Substitutions in a minibinder against a bacterial four-helix bundle protein

The binder covered a mostly helical surface of a bacterial four-helix bundle protein, where aromatic and aliphatic side chains lay among polar groups, many of them from lysines. All structures and binding effects were computed, and none was measured.

Target sequence: MDKVKSYTDLLVWQKSIELVKEVYLITKSFPKEEVYGLTSQIRRATVSISSNIAEGFMRQYKPEIIQFLYISLGSCGELHTQLVIAKELKFITEYQLDNLTTKHLFFISRMLQNLIKSLRNK

Starting binder, 79 residues: MSKSEKLQEAFEEAQEAVKSGKLSLDDGAQVMGVLQMMNSRVRFGEDVSEEEVMERLEDRSEEAKEFAREKFRETFGNQ

The binder's second helix supplied most of the starting interface. Its Leu25, Ala29 and Met32 covered a patch around target Phe107, its Gln36 and Asn39 hydrogen-bonded to the backbone around target Leu11, and its Phe44 rested on target Phe57 and Leu119. Each mutant was made from the running best, initially this design, and compared with it. All substitutions were in the binder.

With Phe44Ile/Glu46Trp, the binder was predicted to bind much less tightly. Previously, Phe44 had met target Phe57 and Leu119, while Glu46 in the following loop had formed a salt bridge with target Lys62. The mutant could not be placed reliably on the target. Loss of the ring, the charge or both may have been responsible.

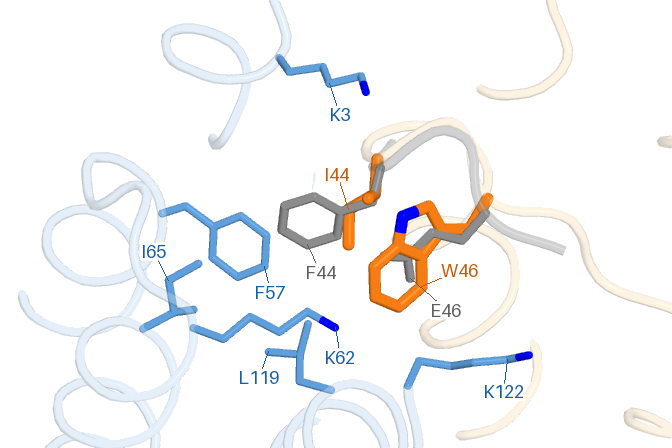
Phe44Ile/Glu46Trp near target Phe57, Lys62 and Leu119, with old side chains in gray, new ones in orange and target residues in blue. Here and below, any dashes link polar atoms that lie close in one sampled model; the text counts only contacts that most of the models share.

The modelled interface for Gln8Ser/Glu52Leu was worse than that of the running best. In the first helix, Gln8 had hydrogen-bonded to target Gln14, whereas the shorter serine only grazed target Leu11. Position 52, in the third helix, went from no stable contact to a marginal one with target Lys122, against which binder Arg41 and Glu46 no longer packed.

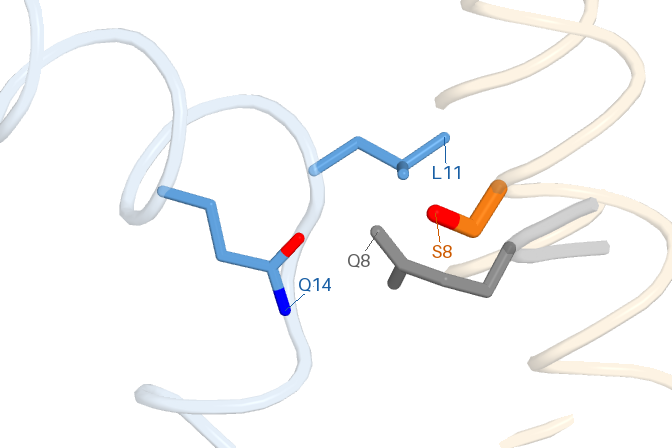
Gln8Ser with target Leu11 and Gln14.

The computed verdict on Gln15Ser/Asp26Leu was that binding worsened greatly. Gln15 in the first helix had hydrogen-bonded to target Lys15, and Asp26 in the second had brushed target Phe106 and Arg110. The mutant docked differently, with Ser15 against target Ser118 and Leu26 against target Leu10 and Phe57. The added hydrophobic side chain may have favored another arrangement, although its effect was not isolated.

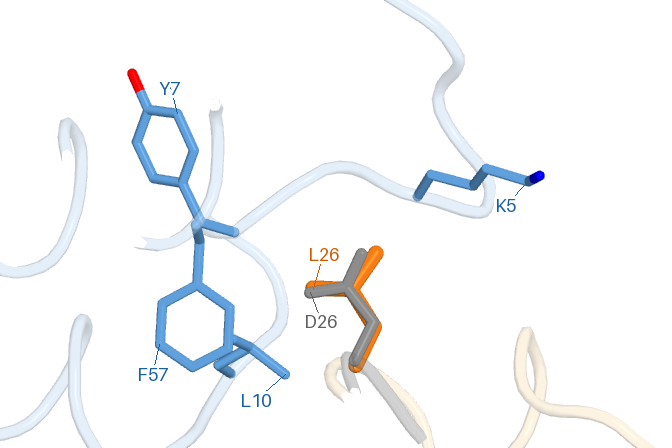
Asp26Leu near target Leu10 and Phe57, with the old binder laid onto the new pose.

When Phe72Tyr was modelled, it appeared to leave binding essentially unaffected. Neither ring at this fourth-helix position made a lasting contact with the target, so the added hydroxyl presumably had no partner there. Binder Arg41 lost its packing against target Lys122. The starting design was retained.

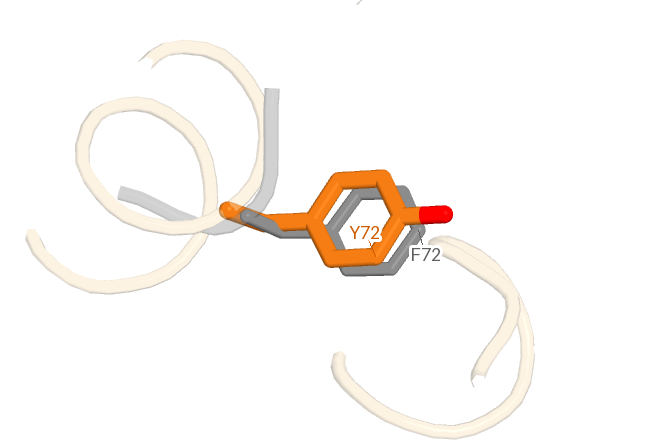
Phe72Tyr, with no target residue near enough to be drawn.

With Glu46Leu, the binder was expected to bind far less tightly. The loop glutamate had paired with target Lys62 and lain against target Lys122, and with leucine no dependable pose emerged. This single substitution suggested that a carboxylate suited these lysines much better than a nonpolar side chain, and its loss could also have accounted for the first mutant.

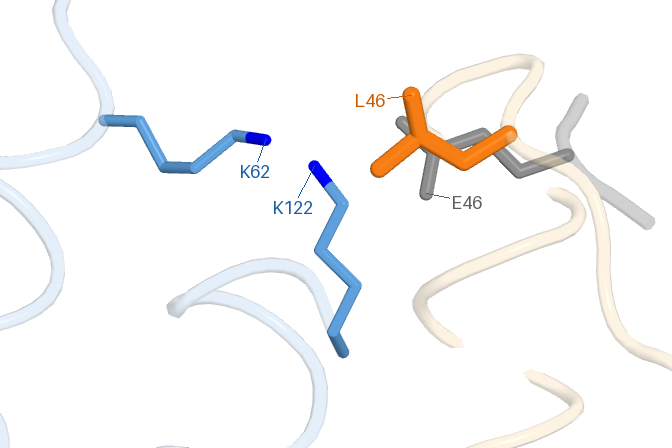
Glu46Leu with target Lys62 and Lys122.

The predicted interface for Gln15Glu/Lys19Glu was better than that of the running best. In the first helix, position 15 exchanged its hydrogen bond to target Lys15 for a salt bridge, despite the like charge of nearby target Glu18. Position 19, formerly without stable contact, lightly touched target Lys103, and binder Arg43 gained packing against target Phe57. Added negative charge plausibly suited the lysines, though neither substitution could be credited alone. Both were carried forward.

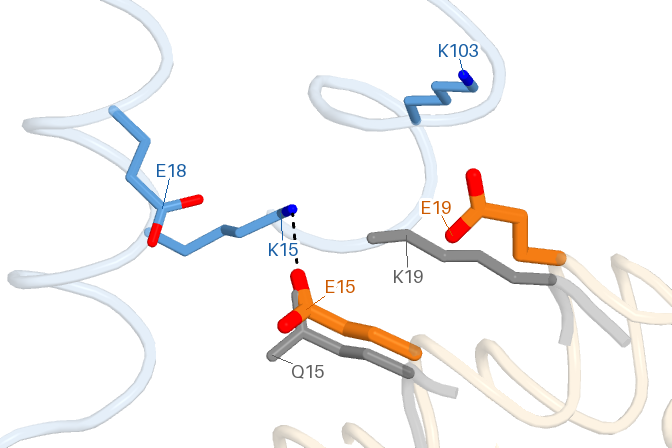
Gln15Glu/Lys19Glu with target Lys15, Glu18 and Lys103.

For Phe44Trp/Glu46Gln, the verdict was a large fall in predicted binding. The ring that had met target Phe57 and Leu119 was enlarged, the partner of target Lys62 was neutralized, and the binder's placement became uncertain. Glutamine is close to glutamate in size, so the result fitted a need for charge at position 46, but crowding by tryptophan was also possible.

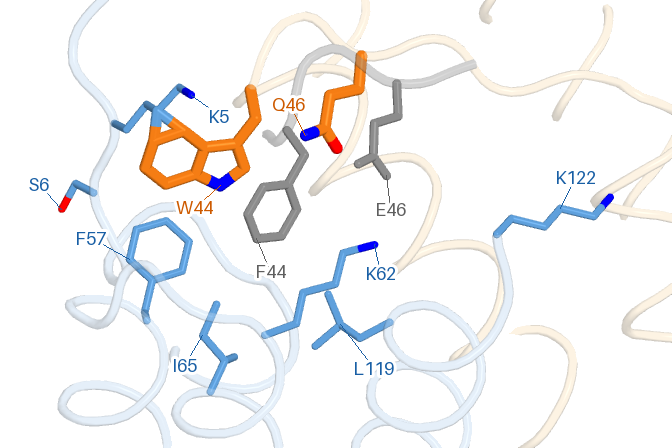
Phe44Trp/Glu46Gln near target Phe57, Lys62, Ile65 and Leu119.

In the model, Phe11Leu/Leu35Ser appeared to impair binding severely. Leucine at first-helix position 11 kept the phenylalanine's contacts with target Leu11, Lys15 and Met111, and second-helix position 35 only skimmed target Leu11 before and after. Binder Arg43 traded contacts with target Ser6 and Phe57 for a salt bridge to target Asp9. The contacts did not readily explain so large a loss.

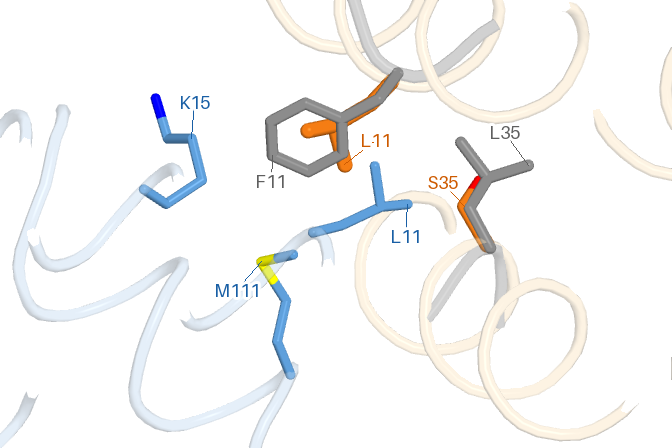
Phe11Leu/Leu35Ser with target Leu11, Lys15 and Met111.

With Met32Gln/Leu35Tyr, the binder was computed to bind much more weakly. In the second helix, Met32 had lain against target Phe107 and Met111, while Leu35 had scarcely reached target Leu11. No reliable complex was obtained. An amide may have suited that nonpolar patch poorly, or replacing Leu35 may have disturbed the binder's own packing.

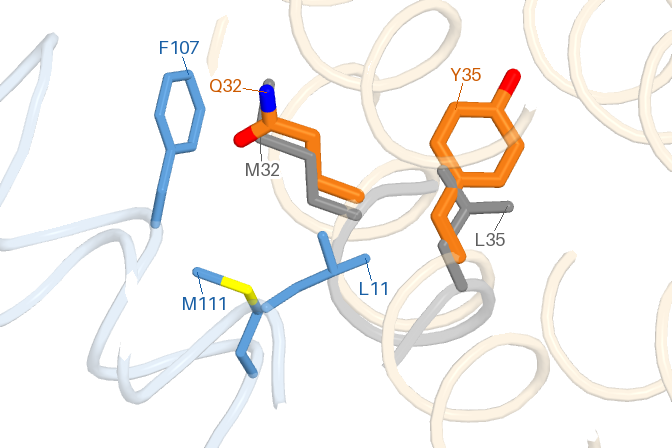
Met32Gln/Leu35Tyr with target Leu11, Phe107 and Met111.

The interface predicted for Gln30Val/Gln36Ile was far worse than that of the running best. In the second helix, Gln30 had hydrogen-bonded to target Arg110 and Asn114, and Gln36 to the backbone of target Leu11 and Val12. The mutant had no well-defined pose. Valine and isoleucine side chains cannot make such bonds, and their branching is less favorable in helices, so either property could have contributed.

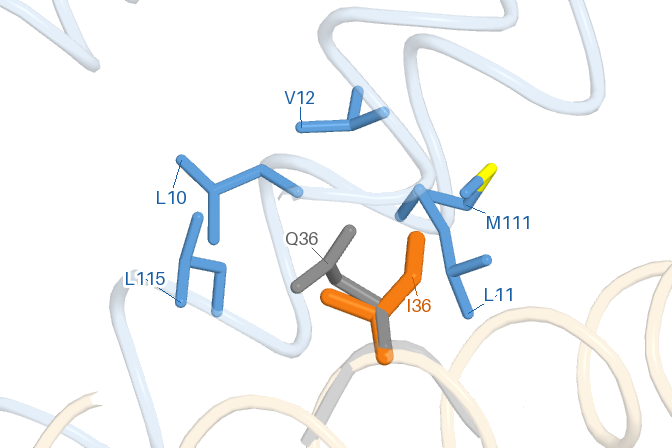
Gln36Ile near target Leu11, Val12, Met111 and Leu115, with the mutant laid onto the earlier design's pose.

The computed verdict on Gln8Lys/Met32Ala was that binding improved. Lys8 in the first helix kept the glutamine's packing against target Leu11 and its hydrogen bond to target Gln14, and Ala32 in the second still met target Phe107 and Met111. Binder Glu15 gained contact with target Phe107 as binder Ala29 lost it, and binder Gln30 lost its bond to target Arg110. Alanine may have let the helix settle more comfortably, but the contacts offered no clear explanation. This mutant became the running best.

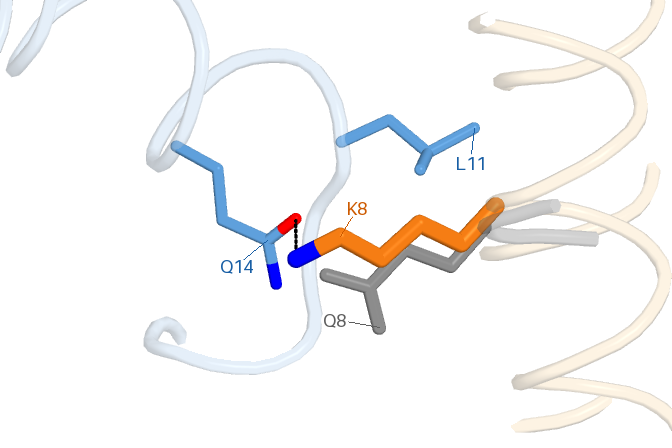
Gln8Lys with target Leu11 and Gln14.

When modelled, Val18Trp/Gln36Met appeared to weaken binding greatly. Tryptophan at first-helix position 18 met target Phe107, as valine had. Met36 kept the packing against target Val12, Met111 and Leu115 and added target Leu10 and Leu11, but lost the backbone hydrogen bonds. Binder Lys8 also lost its contacts. Extra nonpolar packing seemingly could not replace the amide, although the bulk of tryptophan was another possible cause.

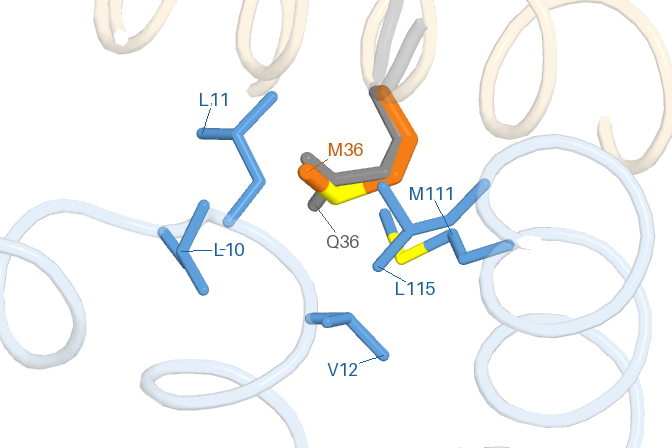
Gln36Met with target Leu10, Leu11, Val12, Met111 and Leu115.

With Glu15Gln, the binder was predicted to bind about as tightly. The salt bridge to target Lys15 reverted to a hydrogen bond, packing against target Phe107 persisted, and the like-charge pairing with target Glu18 disappeared. Attraction and repulsion may have roughly cancelled, raising the possibility that the earlier gain owed more to Lys19Glu. The running best kept Glu15.

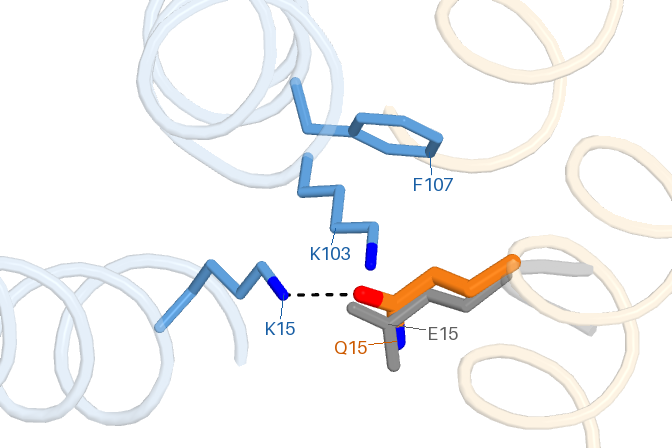
Glu15Gln with target Lys15, Lys103 and Phe107.

The modelled interface for Arg41Ser was roughly equal to that of the running best. Arg41, in the second helix, had hydrogen-bonded to target Ser118 and lain against the similarly charged target Lys122, whereas serine made no persistent contact. Relief of repulsion may have offset the lost interactions. The substitution was not adopted.

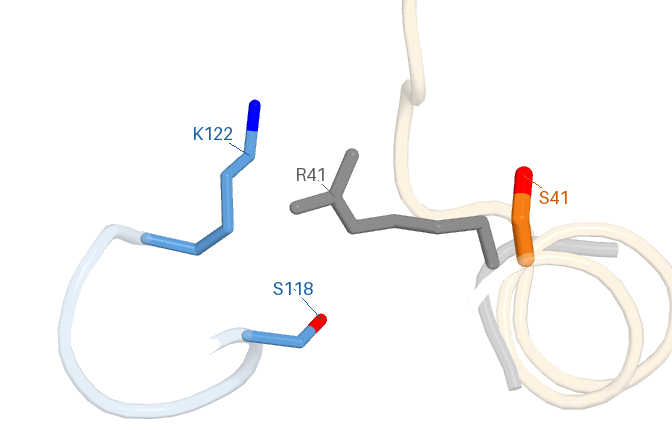
Arg41Ser with target Ser118 and Lys122.

For Gln30Met/Phe44Tyr, the verdict was much poorer predicted binding. Met30 leaned on target Arg110 in place of the glutamine's hydrogen bond to target Asn114. Tyr44 stayed against target Phe57 but lost target Leu119, perhaps because its hydroxyl fitted the nonpolar site poorly. The two losses could not be separated.

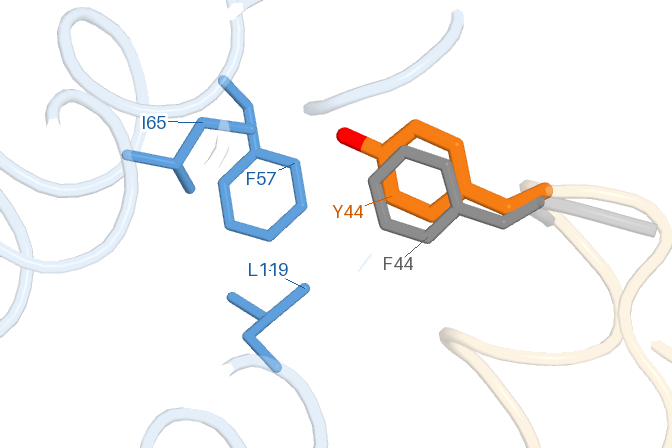
Phe44Tyr with target Phe57, Ile65 and Leu119.

In the model, Phe11Val appeared to leave binding about unchanged. The phenylalanine had covered target Leu11, Lys15 and Met111, while valine only grazed target Leu11, and binder Lys8 lost its bond to target Gln14. The ring thus seemed dispensable, which pointed tentatively to Leu35Ser as the cause of the loss with Phe11Leu/Leu35Ser. Phe11 was retained.

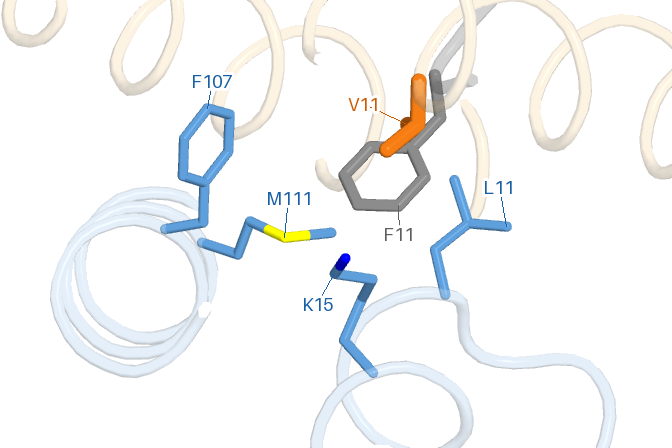
Phe11Val with target Leu11, Lys15, Phe107 and Met111.

With Arg43Tyr, the binder was predicted to bind more tightly. Near the end of the second helix, arginine had packed only against target Ser6. Tyrosine packed against target Lys5, Ser6 and Phe57 and made a backbone hydrogen bond to that lysine, while neighboring binder Phe44 gained target Lys62 and Ile65. A neutral ring probably suited a site bordered by lysine and phenylalanine better than a positive side chain did. The substitution was carried forward.

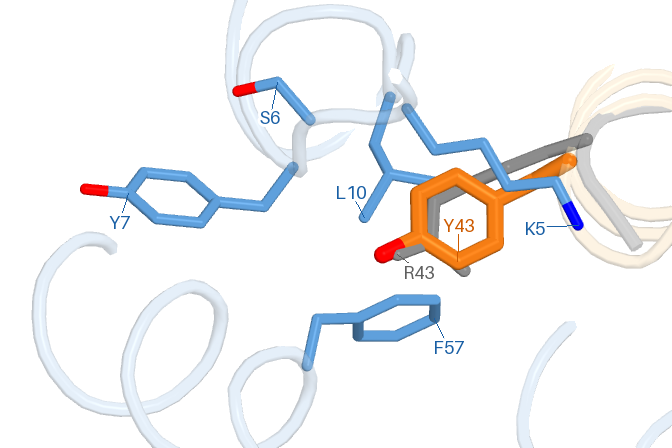
Arg43Tyr near target Lys5, Ser6 and Phe57.

The computed interface for Gln30Glu/Ala32Lys was far worse than that of the running best. Glu30 formed a salt bridge with target Arg110 but gave up the hydrogen bond to target Asn114. Lys32 kept the alanine's contact with target Phe107 and lost target Met111, and binder Val18 came away from target Phe107. A long, charged side chain on this nonpolar patch, the lost hydrogen bond or both probably outweighed the new ion pair.

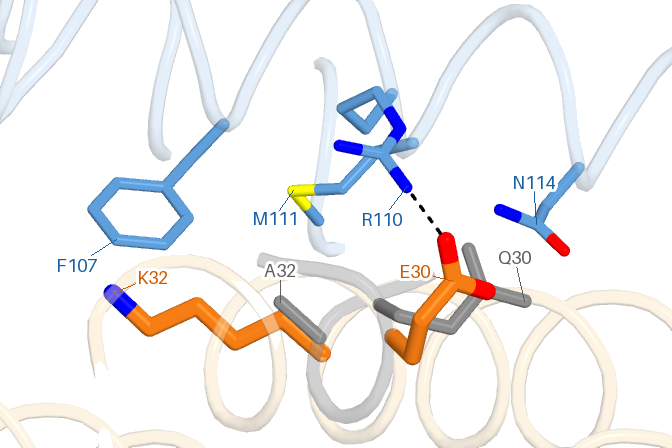
Gln30Glu/Ala32Lys with target Phe107, Arg110, Met111 and Asn114.

The best design overall carried Gln8Lys/Gln15Glu/Lys19Glu/Met32Ala/Arg43Tyr. It was predicted to bind far better than the starting design, and its interface was modelled with confidence.

Final binder sequence: MSKSEKLKEAFEEAEEAVESGKLSLDDGAQVAGVLQMMNSRVYFGEDVSEEEVMERLEDRSEEAKEFAREKFRETFGNQ

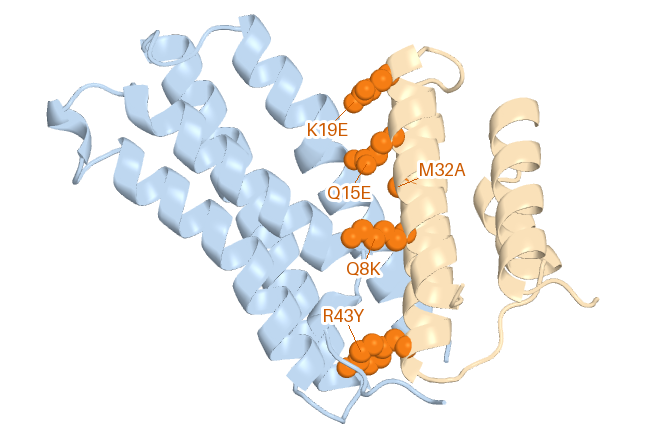
The whole final complex, with the target in pale blue, the binder in pale orange and side chains that differ from the start as orange spheres.

Taken together, the predictions favored an interface carried by the binder's second helix and the adjoining loop. At one end they favored tyrosine at position 43 against target Lys5 and Phe57, and glutamate at 46 opposite target Lys62, both supported by single substitutions. Paired substitutions gave less direct support for phenylalanine at 44 against target Phe57 and Leu119, glutamine at 36 for the backbone of target Leu11 and Val12, glutamine at 30 for target Asn114, and a small nonpolar residue at 32 against target Phe107 and Met111. Binder Leu25, Ala29 and Asn39 also made contacts but were never varied.

The predictions tolerated valine at binder position 11, glutamine at 15 and serine at 41, and were compatible with a benefit from glutamate at 19. They disfavored mutants that removed the charge at 46, replaced Phe44, Leu35, Gln30 or Gln36, or put a polar or charged side chain at 32, even where new packing or a new salt bridge appeared in exchange.